Mutational analysis of a nanobody against a bacterial DUF4058 domain-containing protein

The site on this bacterial DUF4058 domain-containing protein poses a problem of mixed chemistry. Its strands and a neighbouring helix present nonpolar side chains among charged ones, so a binder must cover hydrocarbon surface while accommodating groups that are costly to remove from water. All structures and binding effects described here are computed estimates, which only experiments could confirm.

Target sequence: MPTIFPGMDPYLEHPSLWPGFHNWFIISMAEAMQQRLRPRYLAAVEARVYIEGGDRDVIPDVLIRRPGPRPDGPGPGGRQAVAVAEEDGPVIVRAAPGVEVNESYLTILDRSSGLRVVTVIELLSPSNKCRGPGRSLYRQKQRDVLGSDAHLVELDLLRTGRHTVAVPGGLAESRGPYHYLICVTRARRPRDEFELYPRSLRRPLPTLSIPLADPDPDLRLDLNPVLSRTYDAGSYRDRIDYARPCRPALSDEDQAWADGLIRRPEPPADV

The binder is a 113-residue nanobody with the starting sequence: EVQLVESGGGVVQPGGSLRLSCVASRITSGNRIMAWYRQTPGNQRDWLATILASGELLYADSVKGRFTVSRDNAKNTVYLQMNSLRPEDTALYYCRDQIRSYWGQGTLVTVSS

In silico complex, binder last:
Amino acid sequence: MPTIFPGMDPYLEHPSLWPGFHNWFIISMAEAMQQRLRPRYLAAVEARVYIEGGDRDVIPDVLIRRPGPRPDGPGPGGRQAVAVAEEDGPVIVRAAPGVEVNESYLTILDRSSGLRVVTVIELLSPSNKCRGPGRSLYRQKQRDVLGSDAHLVELDLLRTGRHTVAVPGGLAESRGPYHYLICVTRARRPRDEFELYPRSLRRPLPTLSIPLADPDPDLRLDLNPVLSRTYDAGSYRDRIDYARPCRPALSDEDQAWADGLIRRPEPPADV
Amino acid sequence: EVQLVESGGGVVQPGGSLRLSCVASRITSGNRIMAWYRQTPGNQRDWLATILASGELLYADSVKGRFTVSRDNAKNTVYLQMNSLRPEDTALYYCRDQIRSYWGQGTLVTVSS
């Protein structure tokens, strides 16, 4: 299914869709690069796992989603966190609504050096761009990578939230406004130079120059086929409700522009 | 500053087993990509094994089937289980953080009758 927008689809930023899209996009990037990285390099999909939200200590939610009260007996009834004294069966407890977050990223590993990390590629999640454990973990890893010999590639395809990529925000904005930002910070000393790909939502995504280890040249990766593959693989044409307002909201001008594209039926309707 | 401390080295007979530990001095909020190396006198450090942040494991051919890497995130510790030890495994064993390029100080393993 072809994408409706010339670049990033702003409807994909919806909180209910982004986690799945994020993981698909990371996998699609790895797939697009893997054969070109051989034999020296390996793209590995890795994950950061943490608990977000909740009003108390982290407890895995094994049984509770929302059912009504259940008896204290061993019966299979509805779900409620109940301490079951003296029962031989499981104790049912109701956790606070903390949610396990599995946040994927890529590493490019150098097989010739025992799988040393050459490049880290991050796709930002909303939790990275607002106060909380997701941001704290992201910023710690960002500091670790920037203090290392690894290159850092950061894709910020989210219009909302705090400025998060490695370049200082003032420098990022020096060329005017943008909706999306990609930042490449090469492993150099000093780390005071940033390669930026600012993007309006009205333009295609860039072809990135992804740095590798010396003396190998950068890997050039066109992100538009990656996005198209992700959109098709996730069936996002069928899952997005384009009849509803975009969330996060677009400006009135951008929403009017988006509505013009959405009102075009899929390819057969263009005829 | 992060420091890596290896421990668990010692003297063992051929065919024996040892478990080495590598503890990072600071708790980090994510899994590290960690590797084990060894060094004999007068030689460069040889790569043995790597554990990725995901837990995926890769081994050098020289140790496949005899050595196993594992991780305990609660203790911020990576282990090297060494089985079927041979006199050729006598070396100073190091762990390394593969992103930050930090080495530990090493722990000596001696395999002798």

Numbering is sequential along each chain and follows no antibody scheme. Each variant is compared with the parent sequence, meaning the best design up to that point.

The first variant combines Ser29 to Phe in CDR1 with Leu52 to Gln in CDR2. In the parent, Ser29 rests on the target's helical Leu137 and Leu52 on its strand residue Leu109. Predicted binding is reduced, and the model cannot place the nanobody reliably. A polar amide may be a poor partner for Leu109, although the bulk added at position 29 could also be responsible.

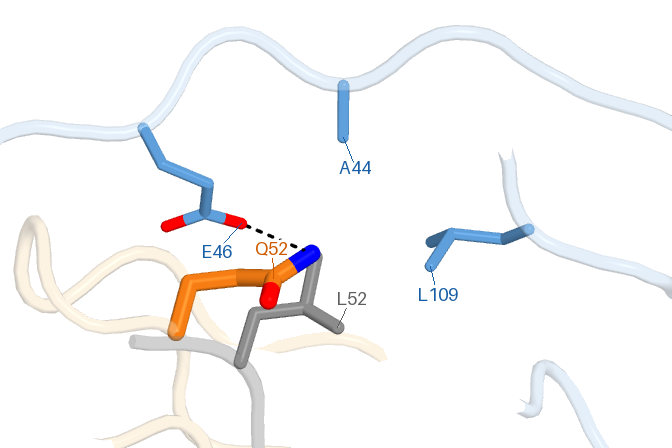
Leu52 to Gln near target Ala44, Glu46 and Leu109, with the old side chain in gray, the new one in orange and target residues in blue. Dashes in these pictures mark polar contacts in a single prediction; the text goes by what most predictions agree on, which may be fewer bonds.

Leu58 to Tyr changes a CDR2 residue that lies against target Leu115. This variant is expected to be a much stronger binder and becomes the parent. Tyr58 keeps the Leu115 contact, and its broad ring probably covers this nonpolar surface more fully than leucine does.

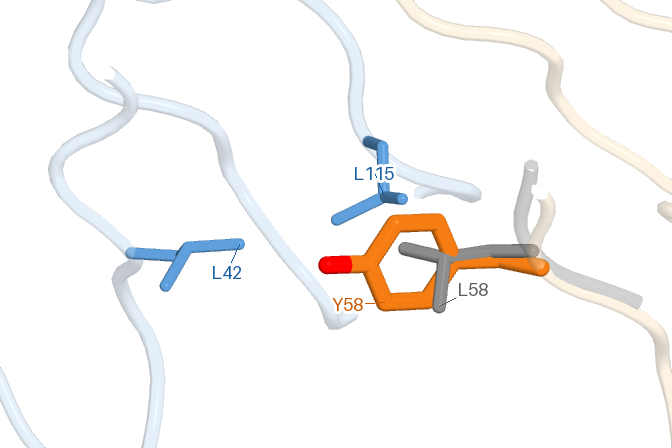
Leu58 to Tyr, shown with target Leu42 and Leu115.

Ala53 to Arg in CDR2 is paired with Arg96 to Tyr in CDR3. Ala53 contacts target Glu46 and hydrogen bonds to it through the backbone, while Arg96 lies against target Arg116 despite their like charges. The pair scores far below the parent and yields no dependable binding geometry. Both mutations look favorable by charge alone, so one or both large side chains may simply fit badly.

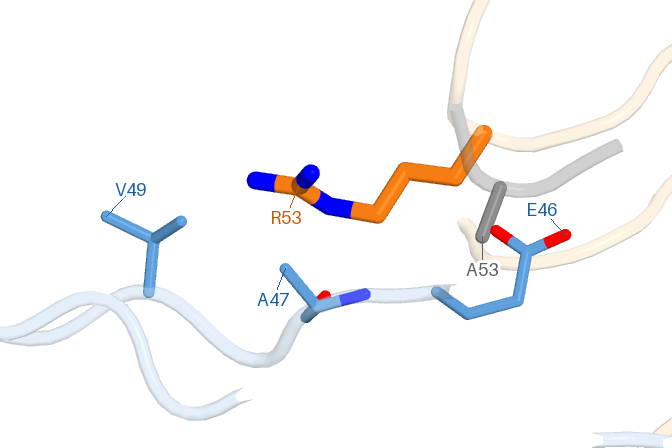
Ala53 to Arg, shown with target Glu46, Ala47 and Val49.

The next variant carries Arg32 to Tyr in CDR1 and Gln98 to Glu in CDR3. Arg32 forms a salt bridge with target Asp144. Gln98 contacts target Leu115 and Arg116 and hydrogen bonds to the backbone of Gly114 and Val117. Predicted affinity decreases sharply. Tyr32 finds no lasting partner, and Glu98 only grazes the target. Binder Tyr37 and Thr50 also lose their hydrogen bonds to the backbone of target Ser113 and Gly114, respectively, and Arg96 comes away from Arg116. Glutamate cannot donate a hydrogen bond as the glutamine amide does, which may loosen this network, but the lost salt bridge could matter as much.

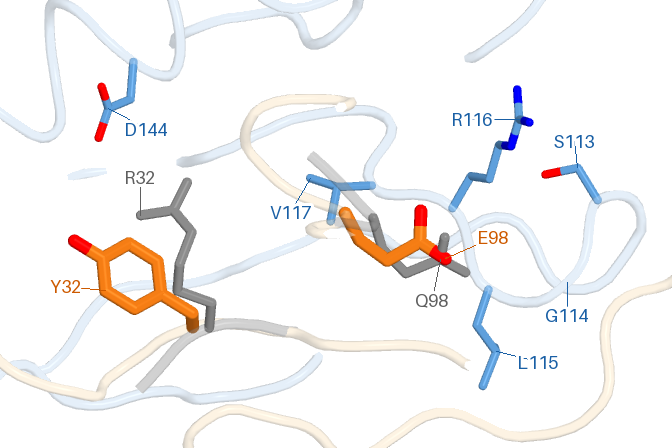
Gln98 to Glu and Arg32 to Tyr, shown with target Ser113 through Val117 and Asp144.

Arg100 to Lys alters another CDR3 residue, which forms a salt bridge with target Asp144. Predicted binding is essentially unchanged, and the parent is retained. Lys100 still touches Asp144 but lacks the salt bridge, suggesting that this particular ion pair contributes little.

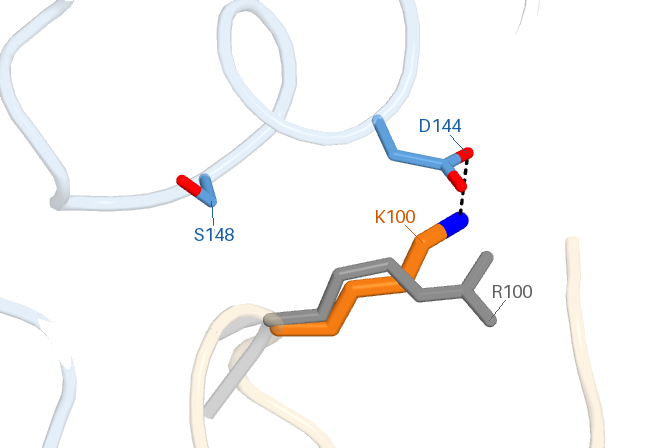
Arg100 to Lys, shown with target Asp144 and Ser148.

Ser29 to Thr is combined with Leu52 to Phe. In the current parent, Ser29 only brushes target Val49 and Leu137, whereas Leu52 sits against Leu109. This combination is predicted to weaken binding greatly, and the nanobody's placement becomes uncertain. Phenylalanine preserves nonpolar character, so if position 52 is the cause, its shape must matter too. A contribution from Thr29 cannot be excluded.

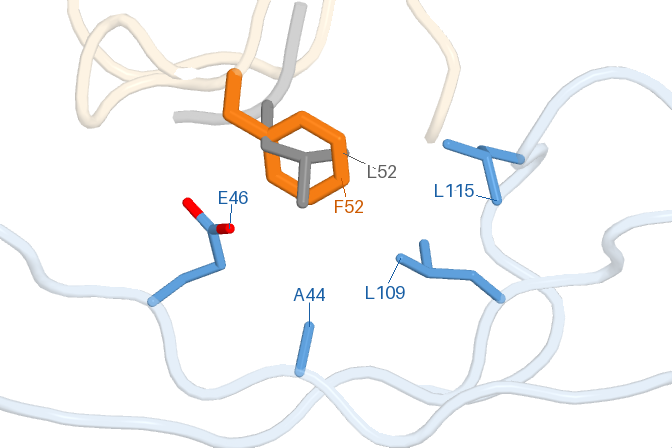
Leu52 to Phe, shown with target Ala44, Glu46, Leu109 and Leu115.

Ser101 to Asp adds a negative charge to CDR3, where the serine makes slight contact with target Asp149. The variant scores about level with the parent and is not carried forward. Asp101 lies close to the like charge of Asp149 without an evident penalty, perhaps because water screens the pair.

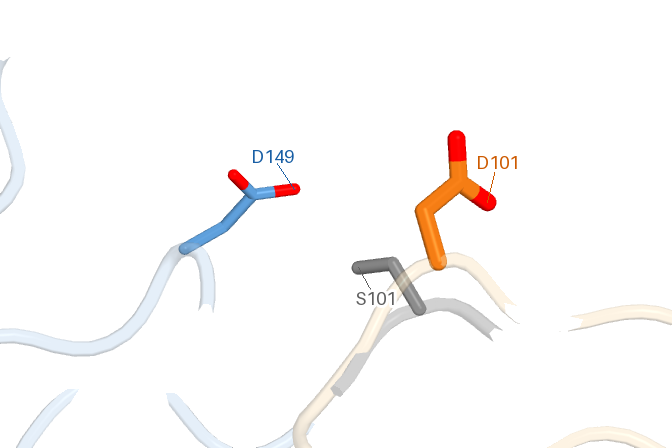
Ser101 to Asp, shown with target Asp149.

Ile33 to Thr in CDR1 accompanies Ala53 to Val. Ile33 lightly touches target Thr107, Leu109, Leu115 and Val117, and Ala53 has its contact and backbone hydrogen bond with Glu46. Predicted affinity increases, and both mutations enter the parent. Thr33 skims Glu46, Leu115 and Val117, while Val53 rests on Glu46 without the hydrogen bond in this model. In CDR3, Ile99 gains contacts with target Ser148 and Ala150 and a backbone hydrogen bond with Asp149. The nanobody may be settling into a better position, although neither mutation can be credited separately.

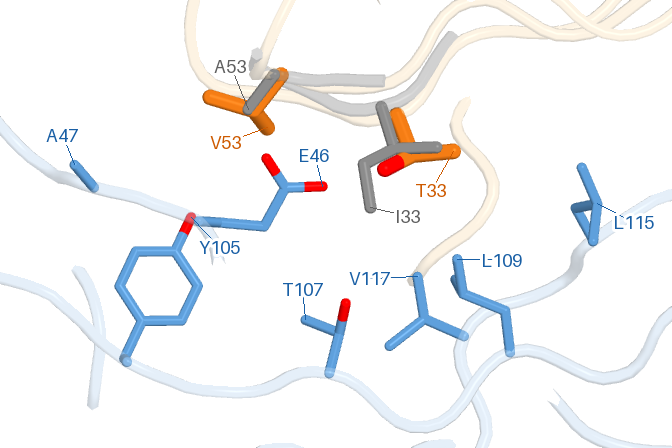
Ile33 to Thr and Ala53 to Val, shown with target residues including Glu46, Leu109, Leu115 and Val117.

Arg96 to Ser and Ser101 to Ala shorten or simplify CDR3 side chains. Arg96 still lies against target Arg116, and Ser101 now hydrogen bonds to Asp149. Predicted binding stays about the same, so the parent stands. Ser96 makes a hydrogen bond to Arg116, while Ala101 has only glancing contact with Arg116 and Asp149. The effects may cancel or both be small, but arginine appears dispensable at position 96.

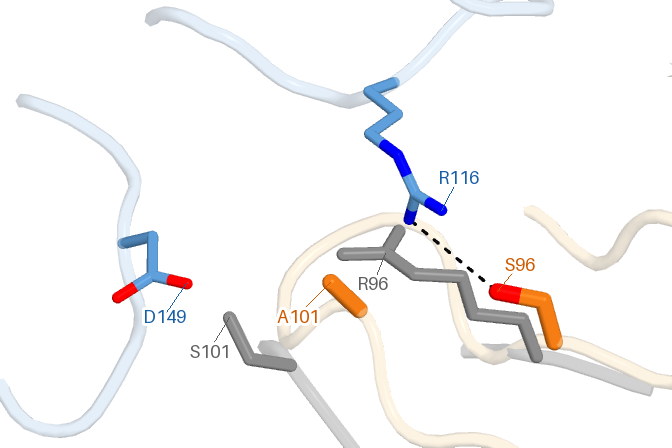
Ser101 to Ala and Arg96 to Ser, shown with target Arg116 and Asp149.

Leu52 to Ala and Arg96 to Gln replace the residues that contact target Leu109 and Arg116, respectively. The result is expected to be a far weaker binder, and no bound arrangement is predicted with confidence. Because position 96 accepts serine, the likelier cause is that alanine leaves Leu109 uncovered, though glutamine is not tested alone.

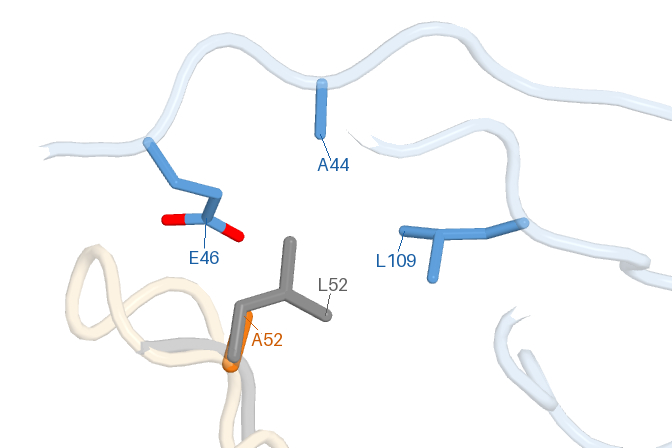
Leu52 to Ala near target Ala44, Glu46 and Leu109, with the variant superimposed on the parent's pose.

Ile99 to Leu is combined with Ser101 to Gly. Ile99 contacts target Val117, Val145, Ser148 and Ala150 and shares a backbone hydrogen bond with Asp149, to which Ser101 also hydrogen bonds. The variant scores above the parent and replaces it. Leu99 lies against Val117, Asp144, Val145 and Ser148, Gly101 has no persistent contact, and binder Arg100 gains contact with Gly147. Hydrogen bonds are lost with Asp149, and also from Trp47 to target Gly114, Ser54 to Glu46 and Arg100 to the Asp144 backbone. Leucine branches farther from the backbone and may fit better between strand and helix, while glycine may let the loop adjust. Their contributions are not separated.

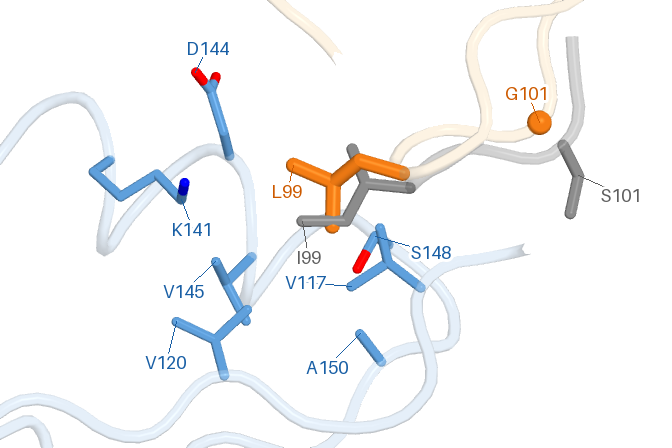
Ile99 to Leu and Ser101 to Gly, shown with target residues including Val117, Asp144, Val145 and Ser148.

Thr28 to Ser in CDR1 is tested with Arg100 to Lys. Thr28 hydrogen bonds to target Asp144. Arg100 forms a salt bridge with Asp144, contacts Gly147 and Ser148, and hydrogen bonds to the Gly147 backbone. Predicted affinity hardly moves, and neither mutation is adopted. Both positions lose their hold on Asp144, but Lys100 preserves the interactions with Gly147 and Ser148. The lost bonds seem dispensable, possibly because binder Arg32 also pairs with that aspartate.

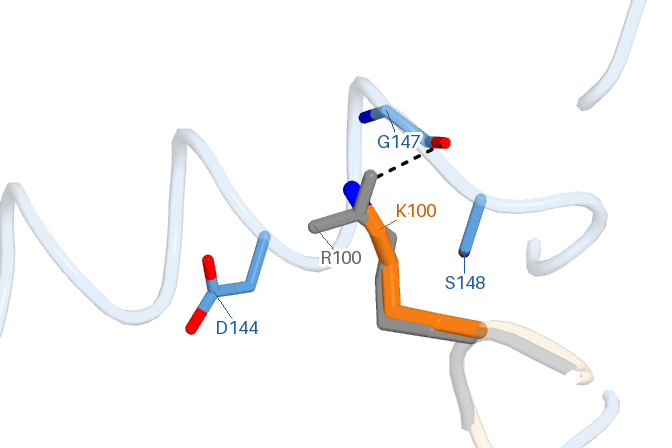
Arg100 to Lys, shown with target Asp144, Gly147 and Ser148.

Leu99 to Val shortens the side chain that spans target Val117, Asp144, Val145 and Ser148. This single mutation is predicted to weaken binding severely. Val99 reaches only Val117, and binder Arg100 loses its Gly147 hydrogen bond and Ser148 contact, although Ser54 regains its bond to Glu46. Valine is probably too short to bridge strand and helix as both leucine and isoleucine do.

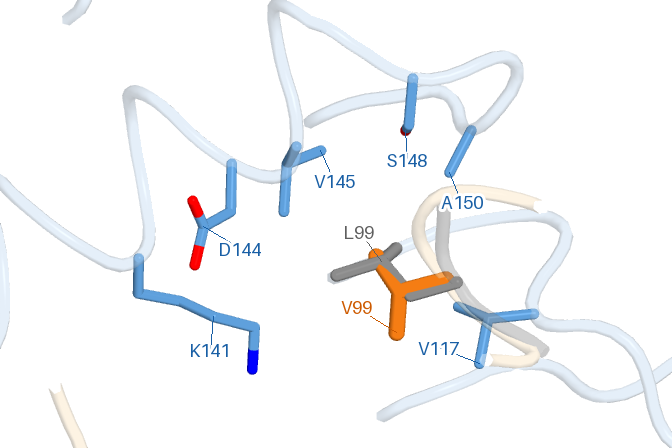
Leu99 to Val, shown with target residues including Val117, Asp144, Val145 and Ser148.

Ser29 to Leu is paired with Val53 to Ile. Ser29 just reaches target Leu137, and Val53 contacts Glu46, with a backbone hydrogen bond in this parent. The variant scores on a par with the parent, which is kept. Leu29 makes no stable contact. Ile53 stays against Glu46, and the backbone hydrogen bond now comes from Ser54. Neither larger side chain appears to find useful additional surface.

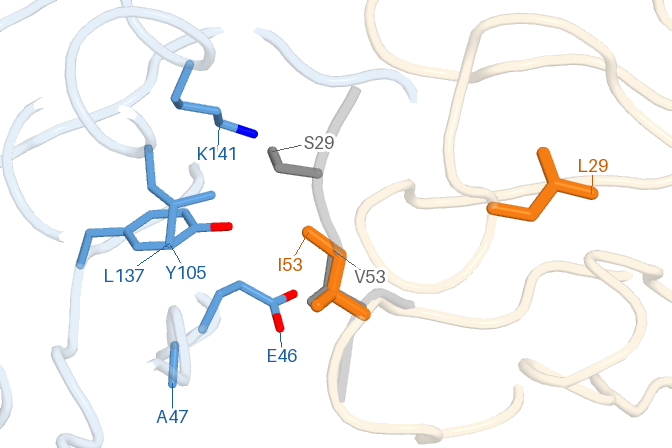
Val53 to Ile and Ser29 to Leu, shown with target residues including Glu46, Ala47 and Leu137.

The best design carries Ile33 to Thr, Ala53 to Val, Leu58 to Tyr, Ile99 to Leu and Ser101 to Gly. It scores far above the starting nanobody, and its interface is modelled with confidence.

Final sequence: EVQLVESGGGVVQPGGSLRLSCVASRITSGNRTMAWYRQTPGNQRDWLATILVSGELYYADSVKGRFTVSRDNAKNTVYLQMNSLRPEDTALYYCRDQLRGYWGQGTLVTVSS

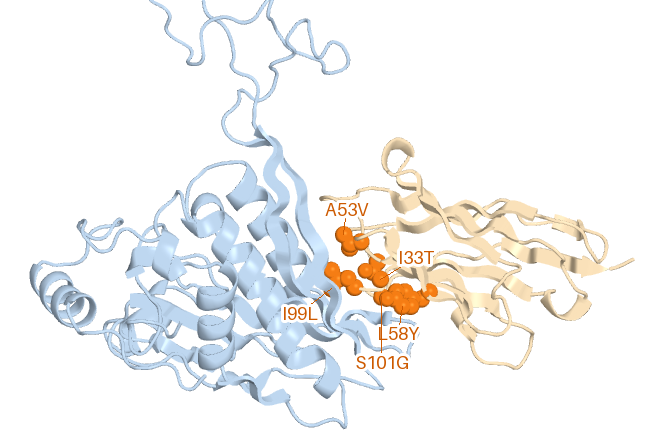
The final complex, with the target in pale blue, the binder in pale orange and side chains that differ from the start as orange spheres.

The predictions favor well-fitted nonpolar contacts at this site. The clearest preferences are tyrosine at binder position 58, which covers target Leu42 and Leu115 in the final model, and a side chain at 99 long enough to reach from target Val117 to Val145, preferably leucine alongside Gly101. They also favor keeping Leu52 against target Leu109, since every variant that replaces it scores lower, although each carries a second mutation. Valine or isoleucine suits position 53 beside target Glu46.

Among polar residues, the predictions favor retaining Arg32 opposite target Asp144 and Gln98 along the backbone from Gly114 to Val117, supported by binder Tyr37 and Thr50. Positions 28, 29, 96, 100 and 101 each tolerate some substitution. The changes to avoid are shortening residue 99 to valine, replacing Leu52, exchanging Arg32 and Gln98 together for tyrosine and glutamate, and combining arginine at 53 with tyrosine at 96, however attractive the charges appear.